Comparing minibinder variants against a bacteriocin immunity protein

The starting design is a 93-residue helical minibinder that lays its first and third helices against a bacteriocin immunity protein from Bacillota. All structures and binding effects here are a prediction model's presumably reasonable guesses, not measurements.

Target sequence: MFIDKEVAAVRKAKEKELLHLLQEVYHLDTTKKDEKFSQLILSTVYKIENGKNASIECVRLIPFLNQYLLSAPSKELVDLQTFLQRESNFYRGWISFFSWF

Starting design: SEAMKQKILKILYITLPVLAKLLAYAKVVLRADGSGEARAKLKRIKKAYRRISKKARKLIRRIKAGRGTIEEWIADANAILQEAKEFFDLVFD

Predicted structure:
């Protein structure tokens, strides 16, 4: 019971941080020009706001972020990629990879 | 520059394990399905994985050997990442 409450609070705080980072990247001019990237960000936000697992969407963001970090880097892109690397790191197995998001 | 070289290598080294994890995921899900459609989809996923992984490993080797220019390495890395986006779509659609 206590552990469940702490896990839920940590997850909520991480979701709030992720939503902020997604919003900052979404408003970049480079993002606005890339409809697929924009739509993927919106899908990620939608799932988080509706209490759904967004792990698949977060994984799909990785190659987009990597491309933009090569061609049009920004603080917002670095911060989002850093968050995703830190939080979606491959922790021993598939359950950890998908269940945390 | 050396900084850009290391950045390109890091991006490729991040990309390869993600592709491998997605292939492992697809094997579990599609083999459990067992249908002819699932087997055909898995075959396409395996082929795409092999193609992208080969390109990424060849680019890593070229960069480590100092063959080519930074501009060529960036272009090839971008092409690999574009193929990775399509691979992710194949796995998850």
């Amino acid at each position: 019971m206590f552990i469940d409450k702490e896990v839920a609070a940590v997850r909520k705080a991480k979701e709030k941080e992720l939503l902020h980072l997604l919003q900052e990247v979404y408003h970049l001019d480079t993002t606005k020009k890339d409809e697929k990237f924009s739509q993927l960000i919106l899908s990620t936000v939608y799932k988080i706001e509706n209490g759904k697992n967004a792990s698949i969407e977060c994984v799909r963001l990785i190659p987009f972020l990597n491309q933009y970090l090569l061609s049009a880097p920004s603080k917002e892109l670095v911060d989002l990629q850093t968050f995703l690397q830190r939080e979606s790191n491959f922790y021993r197995g598939w359950i950890s990879f998908f269940s945390w998001f | 520059s050396e900084a850009m070289k290391q950045k390109i290598l890091k991006i490729l080294y991040i990309t390869l394990p993600v592709l491998a994890k997605l292939l492992a995921y697809a094997k579990v899900v599609l083999r459990a399905d067992g249908s002819g459609e699932a087997r055909a989809k898995l075959k396409r996923i395996k082929k795409a994985y092999r193609r992208i992984s080969k390109k990424a490993r060849k680019l890593i080797r070229r960069i480590k050997a100092g063959r080519g220019t930074i501009e060529e390495w960036i272009a090839d890395a971008n092409a690999i990442l574009q193929e990775a986006k399509e691979f992710f779509d194949l796995v998850f659609d």

On binder helix 1, Lys7 hydrogen-bonds to the backbone of target Leu69, and Ile11 rests against target Asn66 and Leu70. On helix 3, Leu81, Lys85, Phe88 and Phe92 cover a helical stretch of the target from Ile56 to Gln67. Binder Asp89 forms salt bridges with target Lys36 and Arg60, and binder Asp93 also pairs with that arginine.

Every change is in the binder. Each mutant is made from and compared with the current lead, the best design so far.

Problem: What does p.Tyr25Lys, on helix 1, do to the starting design?

Solution: Predicted affinity is about the same, and the change is not kept. Tyrosine lies against target Trp94 and Phe98, whereas lysine only grazes target Phe101. That aromatic packing seems to add little.

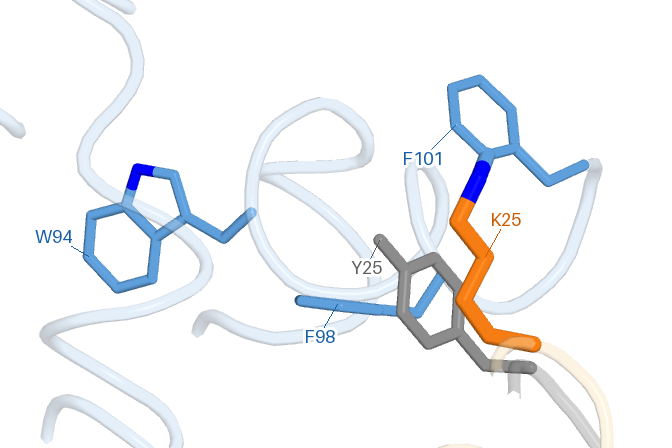
The p.Tyr25Lys change near target Trp94, Phe98 and Phe101, with the old side chain gray, the new one orange and target residues blue. Only one of the repeated predictions is pictured each time, with dashes for its possible hydrogen bonds; the text goes by what most predictions agree on, which may be fewer bonds.

Problem: How does p.Ile11Ser, on helix 1, fare?

Solution: It is predicted to destabilize the complex, so Ile11 stays. Isoleucine meets target Asn66 and Leu70, a nonpolar contact that small, polar serine probably cannot supply. The mutant cannot be placed reliably, leaving its own contacts unknown.

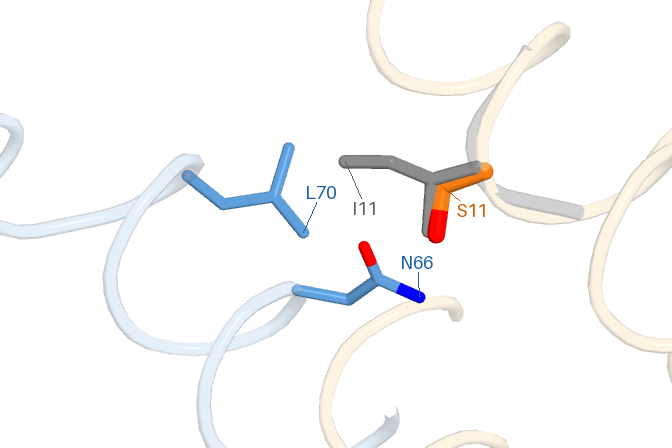
The p.Ile11Ser mutant laid onto the earlier design's pose, beside target Asn66 and Leu70.

Problem: What follows from p.Ala84Glu, on helix 3?

Solution: Predicted affinity increases greatly, and this mutant becomes the current lead. Alanine hardly reaches target Pro63, while glutamate settles against it, although binder Leu22 loses contact with target Val59. The longer side chain may cover the proline ring better, but this alone does not clearly explain so large a gain.

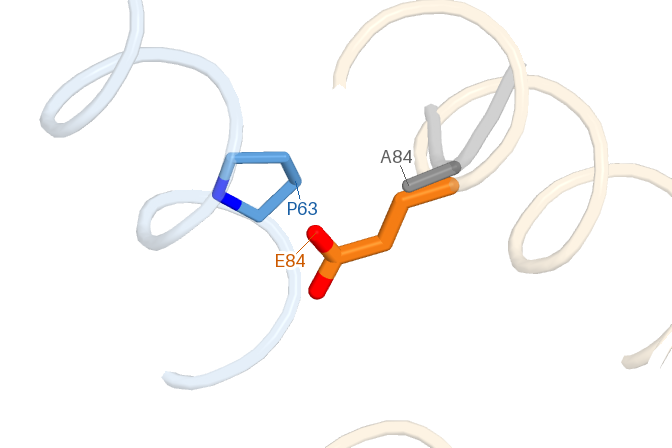
The p.Ala84Glu change beside target Pro63.

Problem: How does the complex respond to p.Phe88Val, on helix 3?

Solution: Predicted affinity decreases, and the current lead stands. Phenylalanine spans target Val59, Arg60 and Pro63, but valine reaches only Arg60, suggesting it is too small for this patch. Elsewhere, binder Leu22 regains target Val59, and binder Asn78 loses its backbone hydrogen bond to target Gln67.

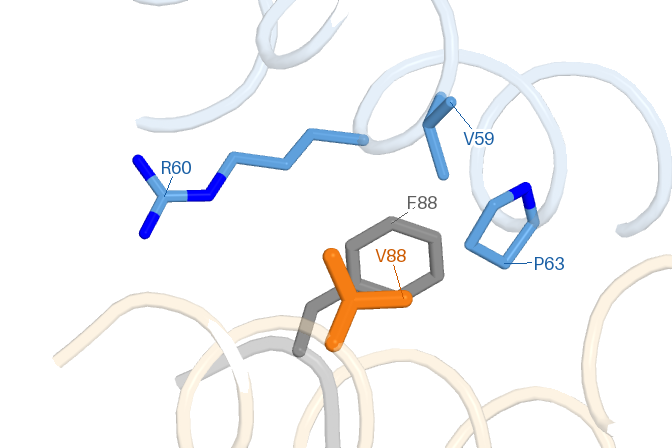
The p.Phe88Val change with target Val59, Arg60 and Pro63.

Problem: What is the effect of p.Leu81His, on helix 3?

Solution: The change is predicted to destabilize the complex and is dropped. In the current lead, leucine touches target Pro63, Asn66 and Gln67. Histidine loses the proline, and the bond from binder Asn78 to target Gln67 also disappears. A flat, polar ring probably fits here less well than an aliphatic chain.

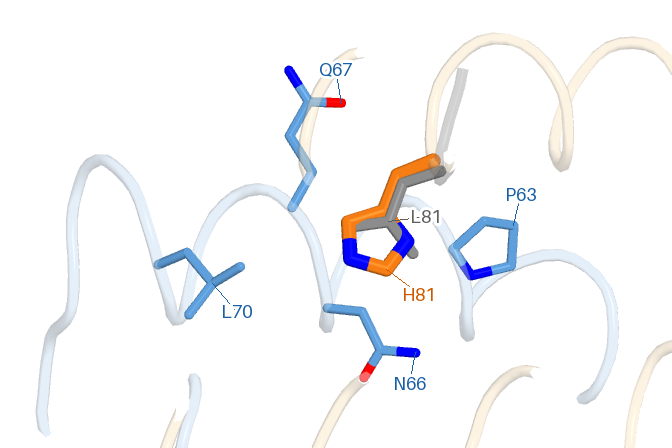
The p.Leu81His change among target Pro63, Asn66, Gln67 and Leu70.

Problem: What happens with p.Ile11Phe, on helix 1?

Solution: Predicted affinity decreases sharply, and isoleucine is retained. No dependable pose shows what replaces its contacts with target Asn66 and Leu70. Since serine also loses, the site appears to need moderate size as well as nonpolar character.

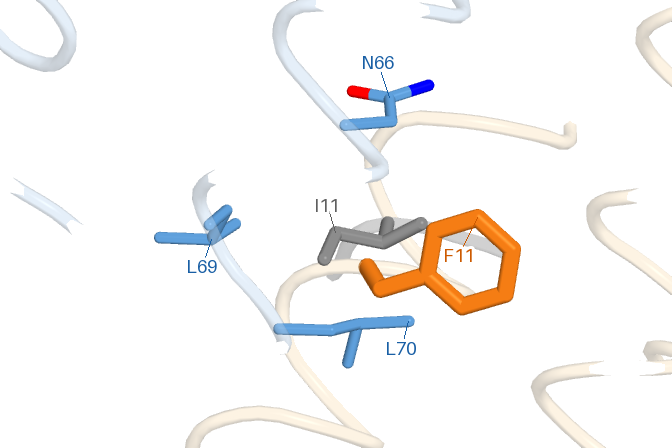
The p.Ile11Phe change near target Asn66, Leu69 and Leu70.

Problem: How does p.Lys21Arg, on helix 1, compare?

Solution: Predicted stability is essentially unchanged, so Lys21 remains. Lysine leans on target Phe98 in the current lead, and arginine on target Phe97. Both are long and positive, and one aromatic neighbor may serve as well as the other.

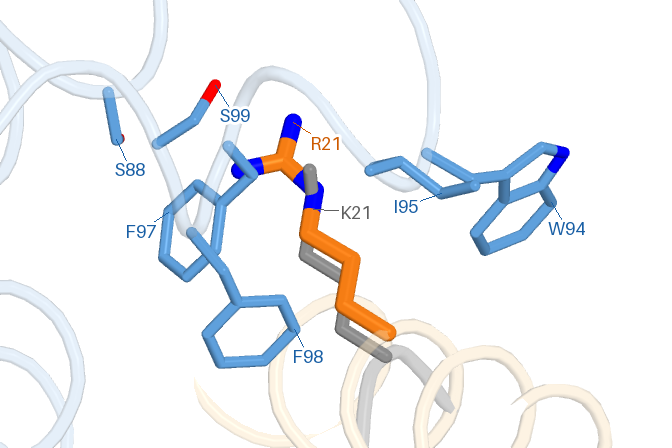
The p.Lys21Arg change with nearby target residues, including Trp94, Phe97 and Phe98.

Problem: What does p.Asp89Ala, on helix 3, do?

Solution: It is predicted to destabilize the complex severely and is discarded. Aspartate pairs with the positive charges of target Lys36 and Arg60, while alanine merely brushes Arg60. Losing those salt bridges is the likely cause.

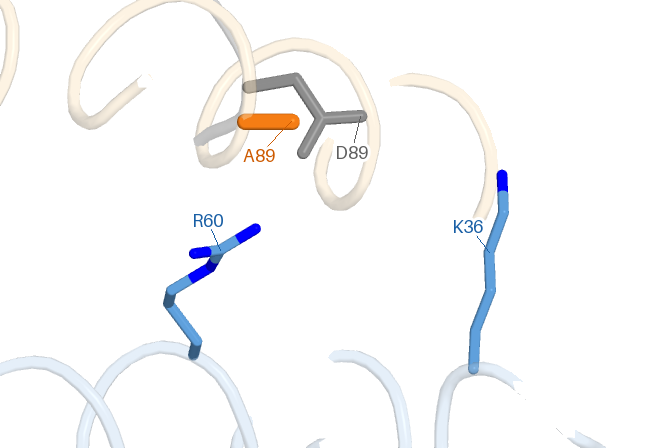
The p.Asp89Ala change beside target Lys36 and Arg60.

Problem: How does p.Phe92Val, on helix 3, fare?

Solution: Predicted affinity holds about level, and the current lead is unchanged. Both side chains rest on target Ile56, so a smaller nonpolar group seems sufficient.

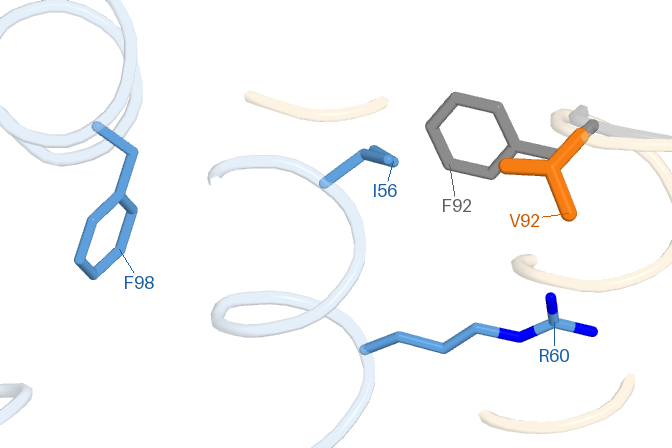
The p.Phe92Val change with target Ile56, Arg60 and Phe98.

Problem: What follows from p.Asp89Gln, on helix 3?

Solution: A large decrease in predicted affinity rules this mutant out. Its pose is uncertain, but neutral glutamine cannot reproduce aspartate's salt bridges to target Lys36 and Arg60. Polarity without charge appears insufficient.

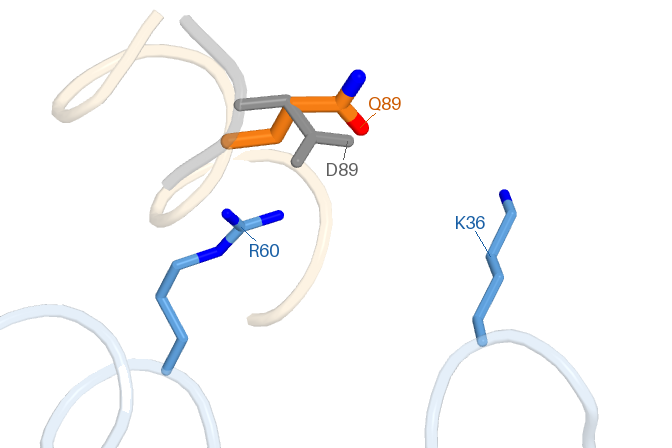
The p.Asp89Gln change near target Lys36 and Arg60.

Problem: What is the effect of p.Val29Met, on helix 1?

Solution: The complex is predicted to be about as stable as before, and valine stays. Neither side chain makes lasting contact with the target, which probably explains the indifference.

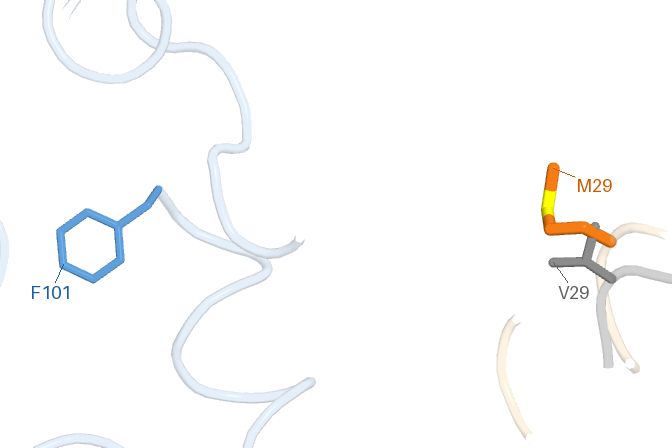
The p.Val29Met change, shown with target Phe101.

Problem: How does p.Val28Ile, on helix 1, compare?

Solution: Predicted affinity scarcely moves, and the change is left behind. Both residues sit against target Phe101, and the extra carbon brings no new partner.

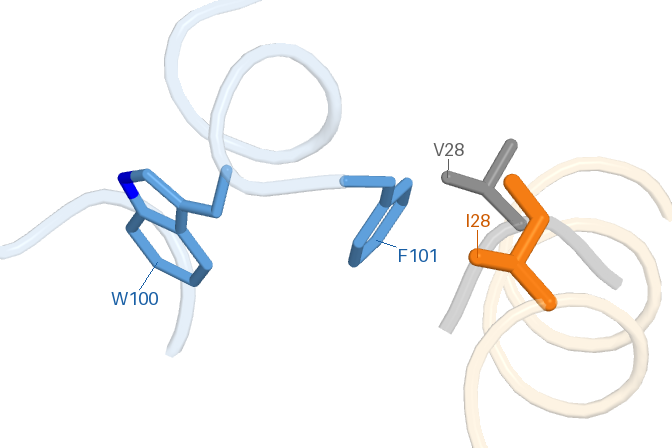
The p.Val28Ile change beside target Trp100 and Phe101.

Problem: What happens with p.Glu84Ile, on helix 3?

Solution: Predicted affinity decreases, so Glu84 is kept. Both side chains touch target Pro63, so the contacts do not explain the difference. Glutamate's advantage over both alanine and isoleucine might reflect its charge or flexible reach.

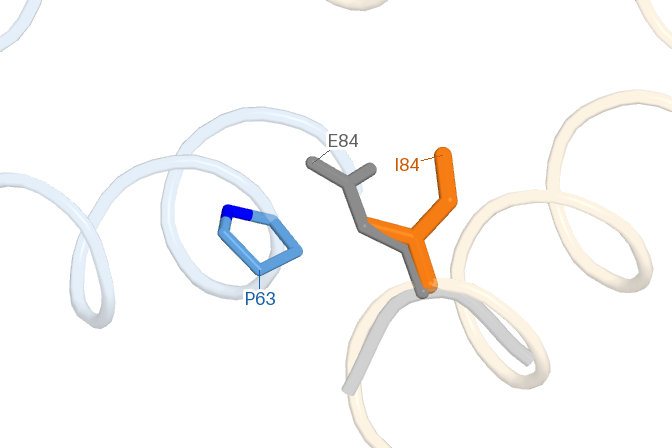
The p.Glu84Ile change next to target Pro63.

Problem: How does the complex respond to p.Lys85Ala, on helix 3?

Solution: Alanine is predicted to destabilize it and is not adopted. It keeps lysine's contacts with target Pro63 and Phe64 but loses the hydrogen bond to target Gln67. Binder Asn78 and Leu81 also part from target Gln67 and Pro63, respectively, suggesting that lysine helps seat this stretch of helix.

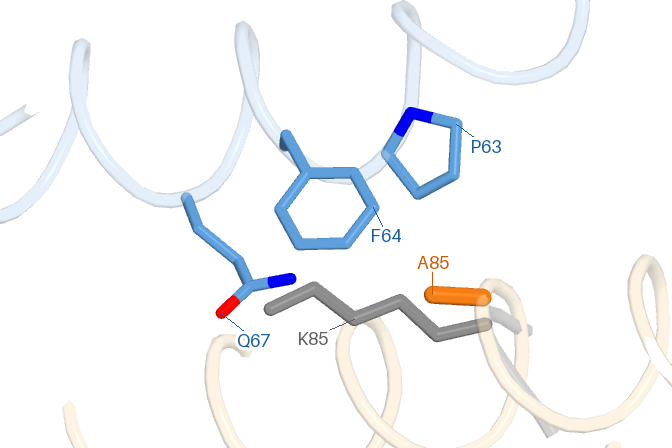
The p.Lys85Ala change with target Pro63, Phe64 and Gln67.

Problem: What does p.Asp89Glu, on helix 3, do?

Solution: Predicted affinity decreases, and aspartate remains. Glutamate preserves the salt bridge to target Lys36 but not to Arg60, and binder Leu81 slips off target Pro63. The penalty is smaller than with alanine or glutamine, suggesting that negative charge helps and that aspartate's shorter chain positions it best.

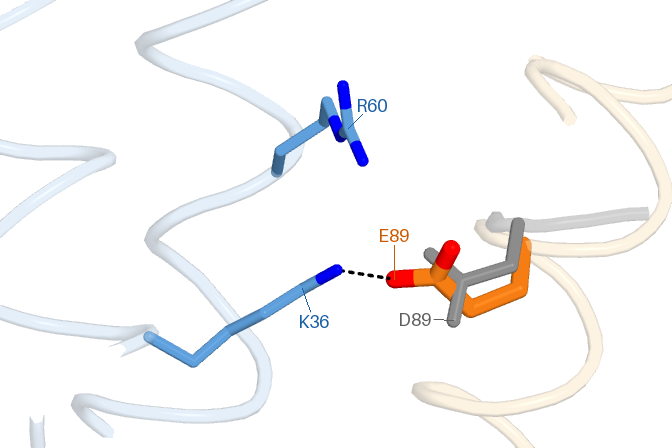
The p.Asp89Glu change with target Lys36 and Arg60.

Problem: How does p.Gln82Asp, on helix 3, fare?

Solution: It is predicted to stabilize the complex and joins Glu84 in the current lead. Glutamine only skims target Gln67, whereas aspartate hydrogen-bonds to it. A carboxylate is a good acceptor for an amide's hydrogens, which plausibly accounts for the gain.

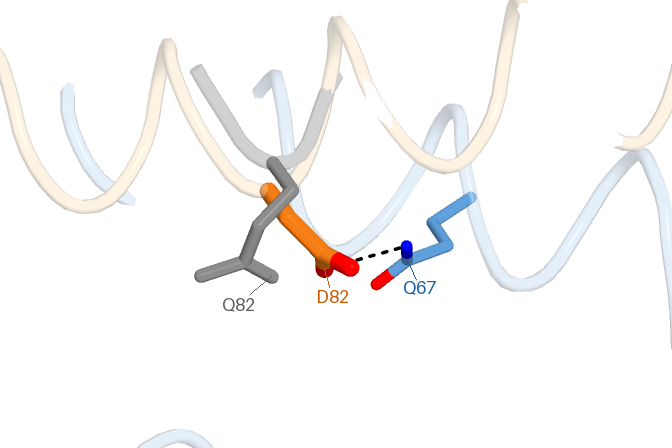
The p.Gln82Asp change beside target Gln67.

Problem: What follows from p.Phe88Ile, on helix 3?

Solution: Predicted affinity increases, making this mutant the current lead. Like phenylalanine, isoleucine covers target Val59, Arg60 and Pro63. Binder Leu22 regains target Val59, while binder Phe92 loses a contact it had with target Arg60 in the preceding lead. Isoleucine may fit more compactly than the ring while keeping the reach valine lacks, though valine was tried without Asp82 in the binder.

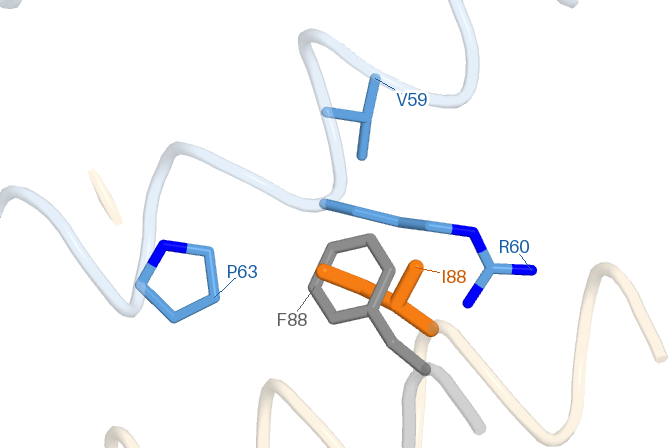
The p.Phe88Ile change among target Val59, Arg60 and Pro63.

Problem: What is the effect of p.Ala24Gly, on helix 1?

Solution: Predicted affinity is much the same, and alanine stays. Neither residue consistently touches the target, and glycine's tendency to loosen helices has no evident cost here.

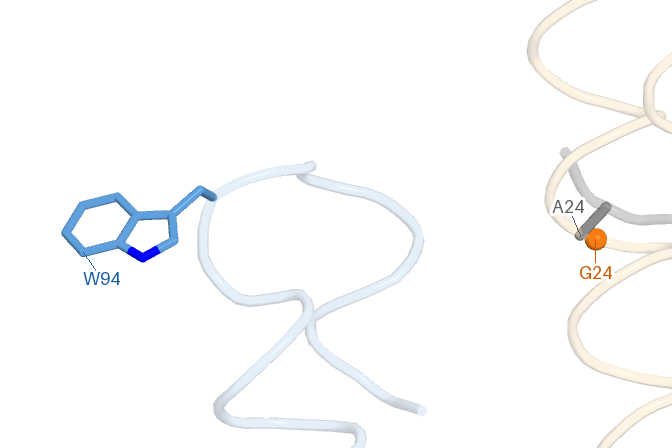
The p.Ala24Gly change, shown with target Trp94.

The best design of the series carries p.Gln82Asp/p.Ala84Glu/p.Phe88Ile. Its interface is modelled with confidence, and its predicted affinity is far above that of the start.

Final design: SEAMKQKILKILYITLPVLAKLLAYAKVVLRADGSGEARAKLKRIKKAYRRISKKARKLIRRIKAGRGTIEEWIADANAILDEEKEFIDLVFD

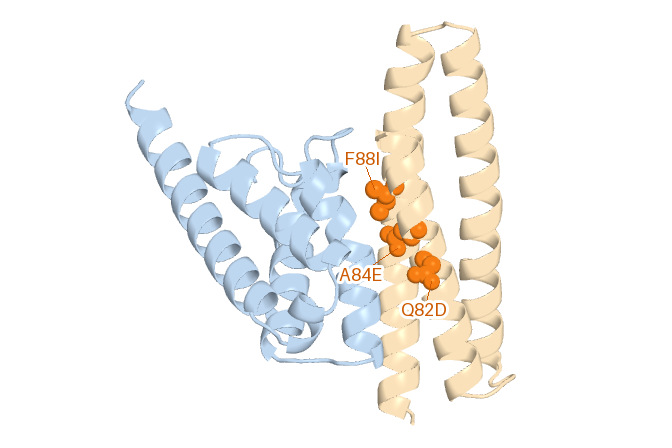
The whole final complex, with the target pale blue, the binder pale orange and the side chains that differ from the start as orange spheres.

Against this target, the predictions favor a binder whose helix 3 combines nonpolar packing with well-placed polar groups. They prefer leucine at binder position 81, glutamate at 84 and isoleucine at 88 around target Pro63, with aspartate at 82 and lysine at 85 hydrogen-bonding to target Gln67. Binder position 89 calls for aspartate, which in the final design keeps its salt bridge to target Arg60, though not to Lys36. On helix 1, isoleucine at 11 suits target Asn66 and Leu70.

The changes to avoid, by these predictions, are above all a neutral residue at binder position 89 or phenylalanine at 11, followed by serine at 11, histidine at 81, isoleucine at 84, alanine at 85, valine at 88 and glutamate at 89. Leaving alanine at 84 also forgoes a large predicted gain. Binder positions 21, 24, 25, 28, 29 and 92 each tolerate the one replacement tried, without clear benefit.